Q: What surface does the binder cover on this target, an HPr family phosphocarrier protein from Lachnospiraceae?

A: A mostly helical patch mixing polar and hydrophobic side chains. Two binder helices and the loop between them lie across it. All structures and outcomes here come from computation, not from measurement.

Q: The target sequence is: MERFYHKIQSGVGLHARPASMLVQQTQKYDSRISIEYGSKFVNAKSIMSVFSLAAGQGAEICIVIEGNDEKKAAEELKEFCHKNI

The starting binder, a 69-residue minibinder, is: SSSSSNSEKLRNLRKALKIAKKYLKSLEETGKPTTDDDDDDATEFTVEEGKKIARKLIRSAEKEIRELL

Co-folded model of the target and the binder:
């Protein structure tokens, strides 16, 4: 199991574009990928669930990854989030 | 504009739009909170919450698509 935290840098938060970009990235991996934010824990491969987080700028989310490619997924998602959200 | 192509952005937005519209249509026609076969995502939302989220996502995605076209 891999976990990492990311603070949303986008001035608009997880709107349709950044949310869809994140979902597209997470769907590249076989691992189960989830996002924790506040009391919410959602499937990071579901656009409805990710958008429902309503995570704004400065929100700190935790990405949880479990599966065969979890280490690769964690490394690539850390870089993706740092560059894009 | 400078770092990624508009066609990739449009594809992602159109996919999000399709999912949200399908979800909303299912709620309006059946009162069920799920859209994709028997998948488990629907357990997070009441019917009214799901409609609000879907409508907001549709509106946001349509606006961004128009700005890219």
């Amino acid at each position: 199991m891999e976990r990492f935290y990311h603070k949303i840098q986008s001035g608009v938060g997880l709107h349709a574009r950044p949310a869809s970009m994140l979902v597209q990235q997470t769907q590249k991996y076989d691992s189960r990928i989830s996002i924790e934010y506040g009391s919410k824990f959602v499937n990071a491969k579901s656009i409805m669930s990710v958008f429902s987080l309503a995570a704004g700028q400065g929100a700190e989310i935790c990405i949880v990854i479990e599966g065969n490619d979890e280490k690769k997924a964690a490394e690539e998602l850390k870089e993706f989030c740092h560059k894009n959200i | 504009s400078s770092s990624s192509s508009n066609s990739e952005k449009l594809r992602n937005l159109r996919k999000a739009l399709k999912i949200a519209k399908k979800y909303l249509k299912s709620l309006e026609e059946t009162g069920k909170p799920t859209t994709d076969d028997d998948d488990d995502d629907a357990t997070e939302f009441t019917v009214e919450e799901g409609k609000k989220i879907a409508r907001k996502l549709i509106r946001s995605a349509e606006k961004e698509i128009r700005e890219l076209l």

Each variant is compared with the incumbent, the best design so far. Is the target predicted to be bound less tightly with glutamine in place of the binder's Glu64?

A: Yes, less tightly. Glu64, in the second helix, rests against target Arg17 and forms a salt bridge with it. Glutamine is similar in size but neutral, and the variant has no reliable placement on the target. The lost charge is the likely cause.

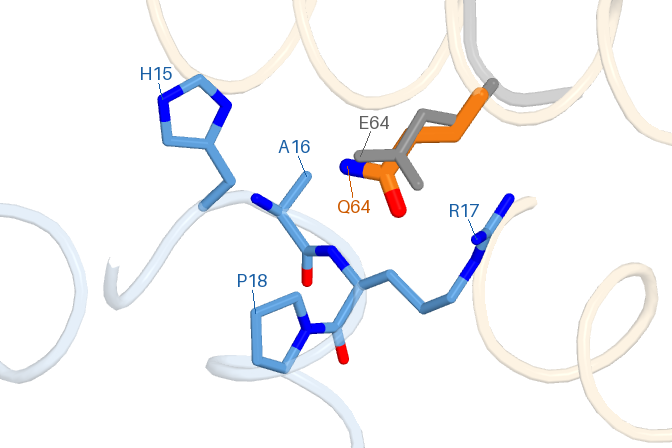
Glutamine in place of Glu64, overlaid on the earlier pose near target His15, Ala16, Arg17 and Pro18, with the old side chain gray, the new one orange and target residues blue. Throughout, dashed lines are the polar contacts of just the one model drawn; some don't hold up in repeat predictions, and the text doesn't count them.

Q: Is leucine in place of Glu64 predicted to strengthen or weaken binding?

A: To weaken it. Leucine could offer hydrophobic contact but cannot pair with the charge on target Arg17, and again no convincing complex emerges.

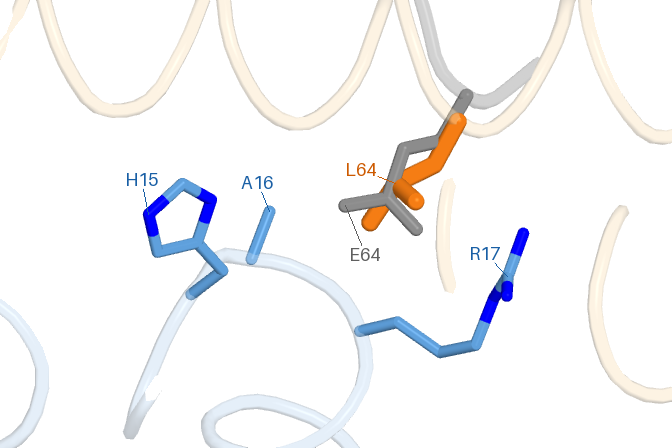
Leucine in place of Glu64, overlaid on the earlier pose near target His15, Ala16 and Arg17.

Q: Claim: lysine in place of Ala61 makes a better predicted binder. Agree or disagree?

A: Disagree; it is predicted to bind worse. Ala61, in the second helix, only grazes target Ala16. With lysine the binding position becomes uncertain, perhaps because a long, positive side chain sits poorly so near target Arg17.

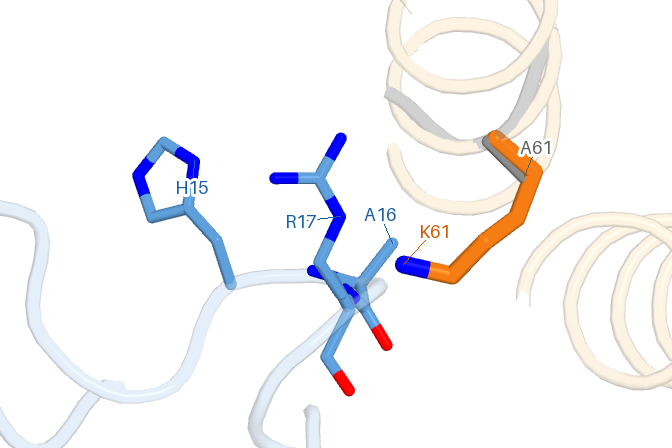
Lysine in place of Ala61, overlaid on the earlier pose near target His15, Ala16 and Arg17.

Q: Would one anticipate poorer predicted binding with leucine in place of Phe45?

A: Yes, weaker binding is predicted. Phe45 reaches from the binder's loop to lie against target Ser52. Leucine yields no dependable arrangement, suggesting that hydrophobicity alone cannot replace the broad, flat ring.

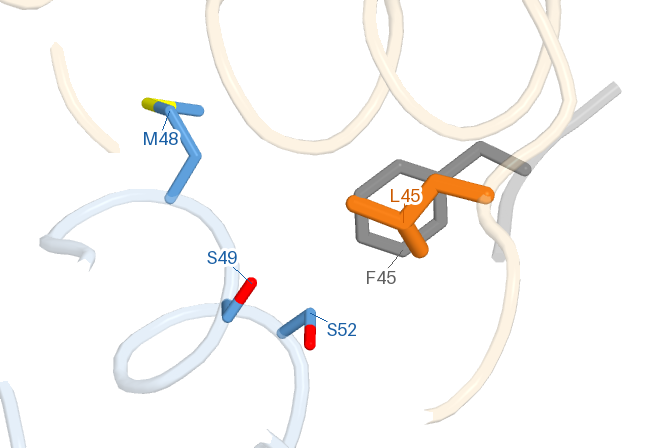
Leucine in place of Phe45, with target Met48, Ser49 and Ser52.

Q: Statement: leucine in place of Lys56 would impair recognition of the target. True?

A: True, predicted recognition suffers. Lys56, in the second helix, leans on target Phe51, while the leucine variant finds no settled position. Lysine's long, flexible chain may fit along the ring better than a branched one.

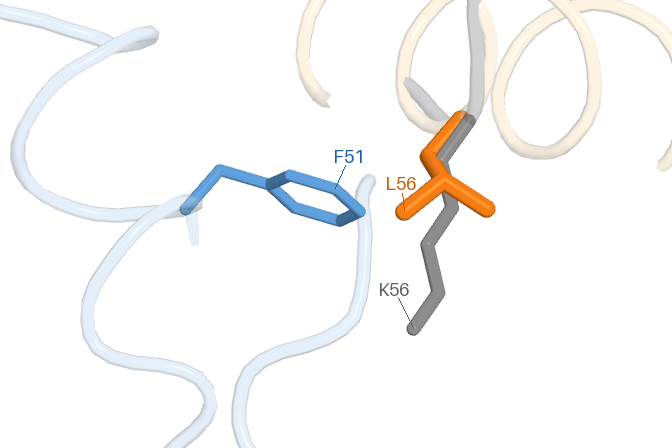
Leucine in place of Lys56, overlaid on the earlier pose near target Phe51.

Q: Up, down or flat: predicted binding with leucine in place of Asn12?

A: Up, by a large margin. Asn12, in the first helix, touches only target Gln24. Leucine keeps that contact and adds target Met21, whose hydrophobic side chain probably favors a nonpolar neighbor. This variant becomes the incumbent.

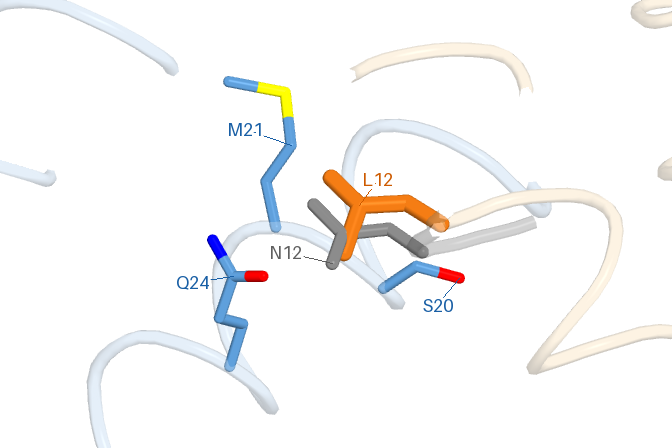
Leucine in place of Asn12, with target Ser20, Met21 and Gln24.

Q: Is the target predicted to be bound less tightly with aspartate in place of Glu64?

A: No, more tightly. In the incumbent, Glu64 hydrogen-bonds to target His15 besides its packing and salt bridge with Arg17. Aspartate keeps the His15 bond and the packing, but trades the salt bridge for a hydrogen bond to Arg17's backbone. The shorter side chain seems to position its negative charge better. Elsewhere, binder Leu12 gains target Ser20, and binder Lys9 stops resting on Arg17. The new incumbent carries both Leu12 and Asp64.

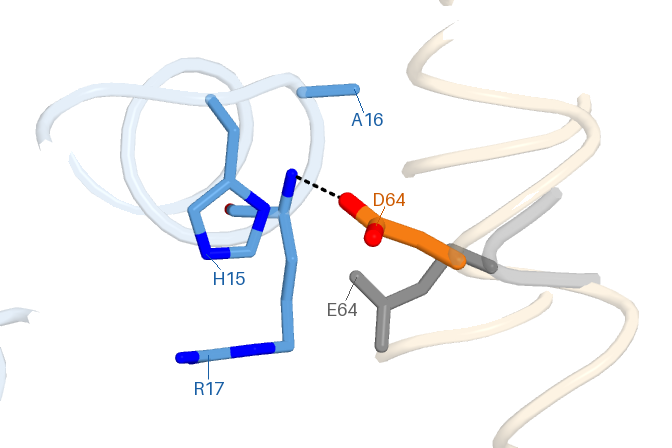
Aspartate in place of Glu64, with target His15, Ala16 and Arg17.

Q: Is phenylalanine in place of Ala54 predicted to strengthen or weaken binding?

A: To weaken it greatly. Ala54, in the second helix, sits against target Met48. The variant cannot be placed with confidence, probably because a ring needs far more room than a methyl group.

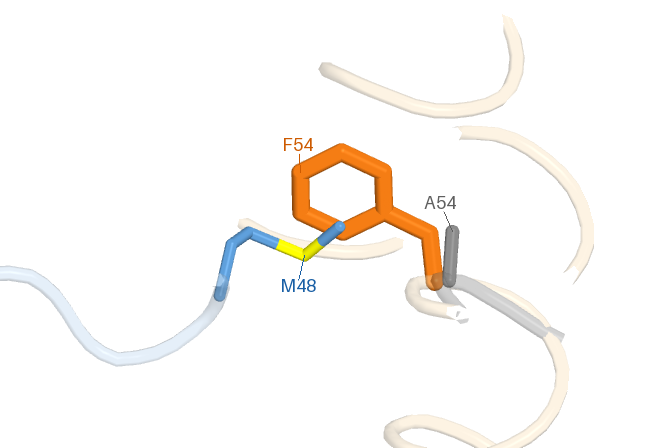
Phenylalanine in place of Ala54, overlaid on the earlier pose near target Met48.

Q: Claim: arginine in place of Lys63 improves predicted binding. Agree or disagree?

A: Disagree; the prediction is about equal. Neither side chain makes lasting contact with the target from this spot in the second helix, and the charge is unchanged. Lys63 stays.

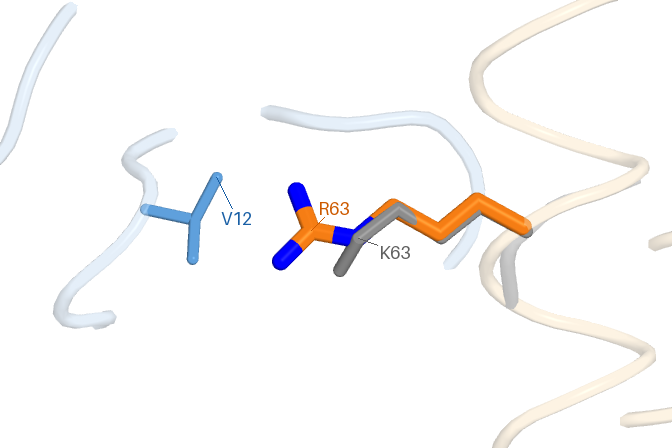
Arginine in place of Lys63, with target Val12.

Q: Would one anticipate poorer predicted binding with serine in place of Phe45?

A: Yes, much weaker binding is predicted. In the incumbent, the ring covers target Met48 as well as Ser52. Small, polar serine offers little such surface, and no trustworthy complex results. Together with the leucine variant, this points to a need for the ring.

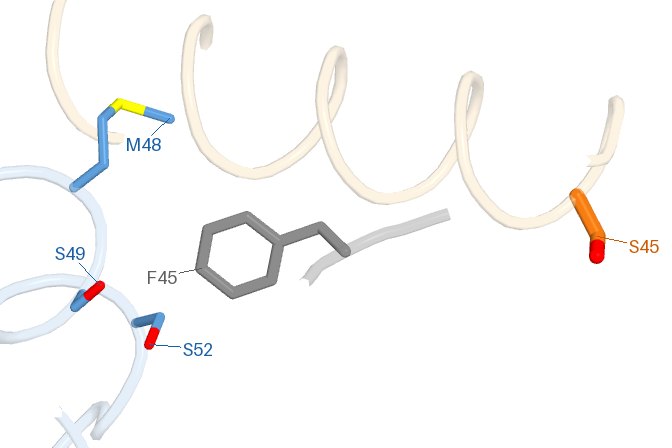
Serine in place of Phe45, overlaid on the earlier pose near target Met48, Ser49 and Ser52.

Q: Statement: valine in place of Ile53 would impair recognition. True?

A: Not true; predicted recognition holds steady. Ile53, in the second helix, nestles against target Met48 and Ser52, and valine, one carbon smaller, still reaches both. Binder Lys9 also regains its packing on target Arg17. With no clear gain, Ile53 stays.

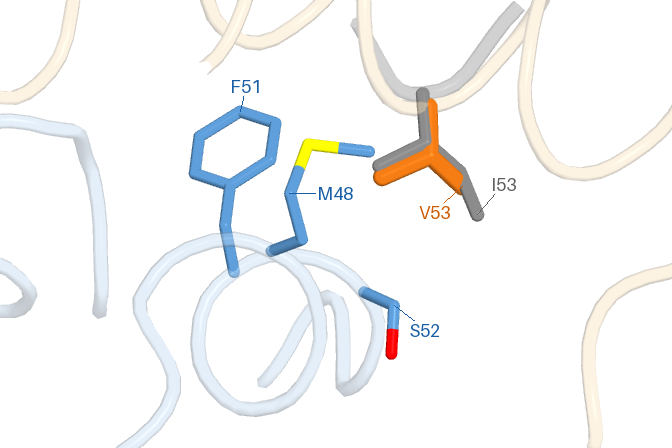
Valine in place of Ile53, with target Met48, Phe51 and Ser52.

Q: Up, down or flat: predicted binding with asparagine in place of Asp64?

A: Sharply down. Asparagine keeps the hydrogen bonds to target His15 and the Arg17 backbone, but no longer packs against Arg17, and binder Leu12 loses target Ser20. Every neutral residue tried at position 64 fares worse than the acid it replaces, so negative charge appears to matter even without a salt bridge.

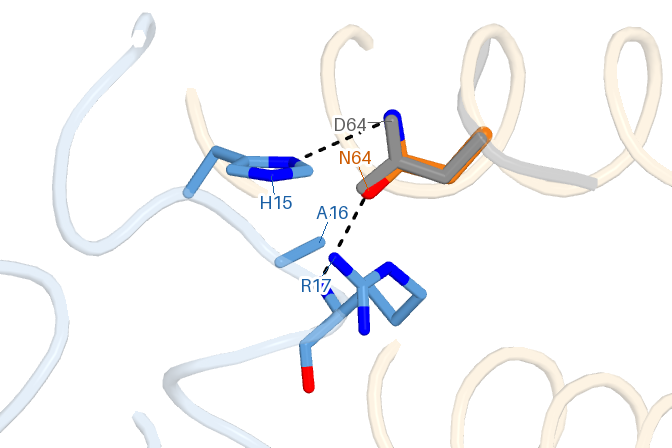
Asparagine in place of Asp64, with target His15, Ala16 and Arg17.

Q: Is the target predicted to be bound less tightly with glutamine in place of Glu44?

A: No, about equally tightly. Glu44, in the binder's loop, hydrogen-bonds to target Ser49, whereas glutamine has no persistent partner. That bond apparently adds little, perhaps because water can serve as well. The incumbent keeps Glu44.

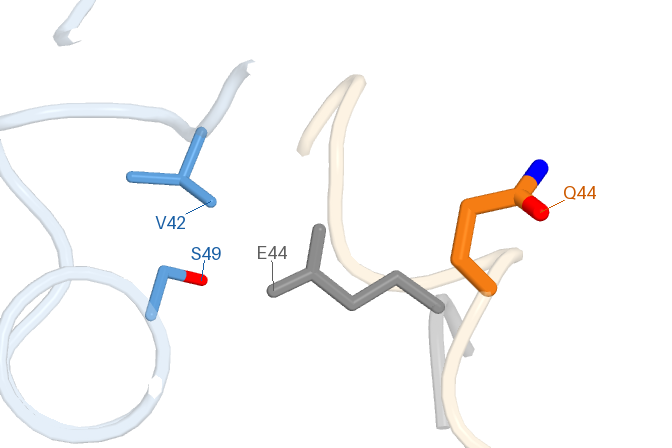
Glutamine in place of Glu44, with target Val42 and Ser49.

Q: Is alanine in place of Leu12 predicted to strengthen or weaken binding?

A: Neither; predicted binding stays about the same. Leucine touches target Ser20, Met21 and Gln24, and alanine only Ser20. New contacts may compensate, as binder Lys9 meets target Met21 and binder Ala16 meets target Ile47. Leucine's earlier gain may therefore owe less to bulk than to replacing asparagine with a nonpolar, helix-favoring residue. Leu12 stays.

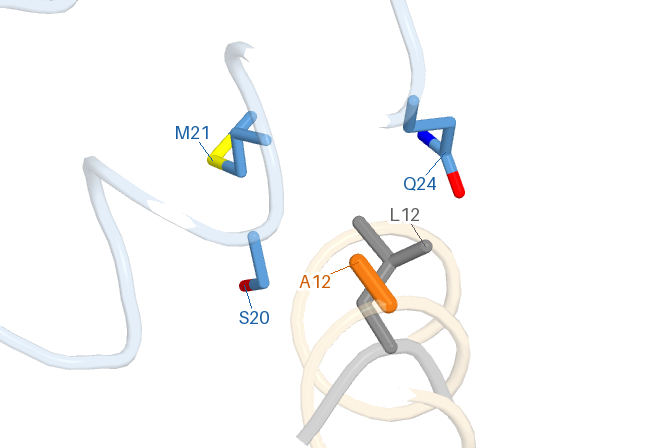
Alanine in place of Leu12, with target Ser20, Met21 and Gln24.

Q: Claim: phenylalanine in place of Ile53 makes a better predicted binder. Agree or disagree?

A: Disagree; it is predicted to bind far worse. Isoleucine fits against target Met48 and Ser52, but the ring leaves the binder without a well-defined position. Since valine is tolerated, crowding is the likely explanation.

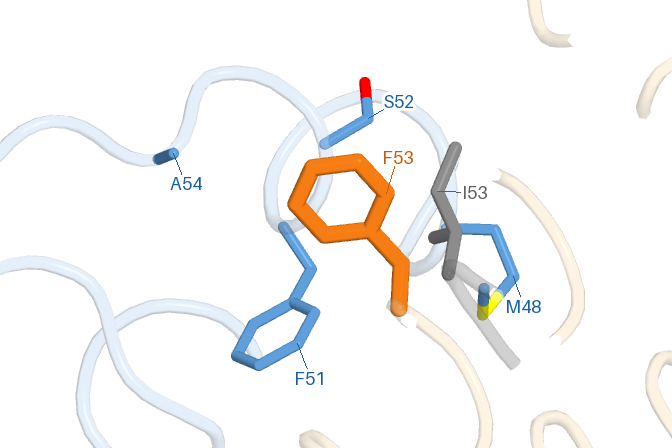
Phenylalanine in place of Ile53, overlaid on the earlier pose near target Met48, Phe51, Ser52 and Ala54.

Q: Would one anticipate poorer predicted binding with glutamate in place of Leu12?

A: Yes, far weaker binding is predicted. Glutamate loses target Ser20 and Met21, keeping only Gln24, much like the original asparagine. Alanine also makes few contacts without this penalty, so the trouble is probably a charged group beside a hydrophobic patch.

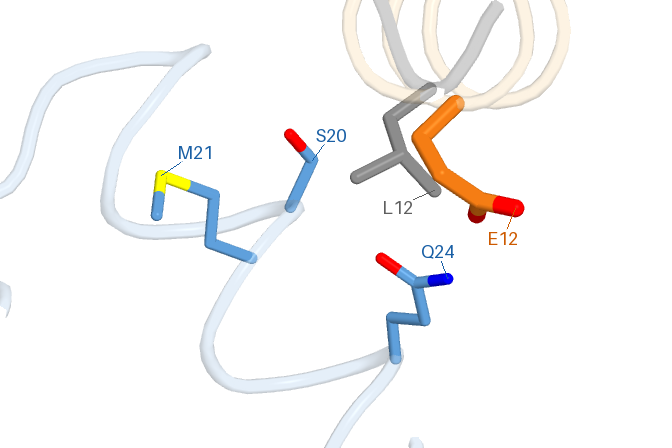
Glutamate in place of Leu12, with target Ser20, Met21 and Gln24.

Q: Which design is best overall?

A: The one with leucine in place of Asn12 and aspartate in place of Glu64. It is predicted to bind far better than the start, with a confidently modelled interface.

Its sequence is: SSSSSNSEKLRLLRKALKIAKKYLKSLEETGKPTTDDDDDDATEFTVEEGKKIARKLIRSAEKDIRELL

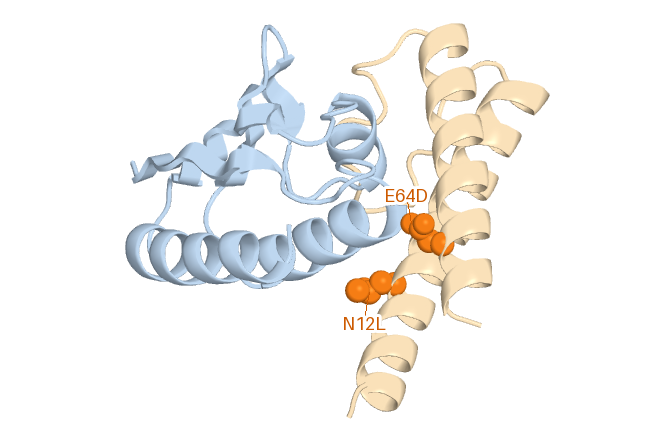
The final complex, with the target pale blue, the binder pale orange and the substituted side chains, Leu12 and Asp64, as orange spheres.

Q: What does this target want from a binder?

A: The predictions favor an acid at binder position 64, preferably aspartate, facing target His15 and Arg17. At position 12 they favor a nonpolar residue, leucine or alanine, by target Ser20 and Met21. Around target Met48 and Ser52, they favor the binder's Phe45 ring, isoleucine or valine at 53, and a small Ala54. Binder Lys56 is best kept against target Phe51, while positions 44 and 63 tolerate conservative substitutions.

They disfavor neutral residues at binder position 64, asparagine or glutamate at 12, smaller side chains at 45, bulky rings at 53 or 54, leucine at 56 and lysine at 61.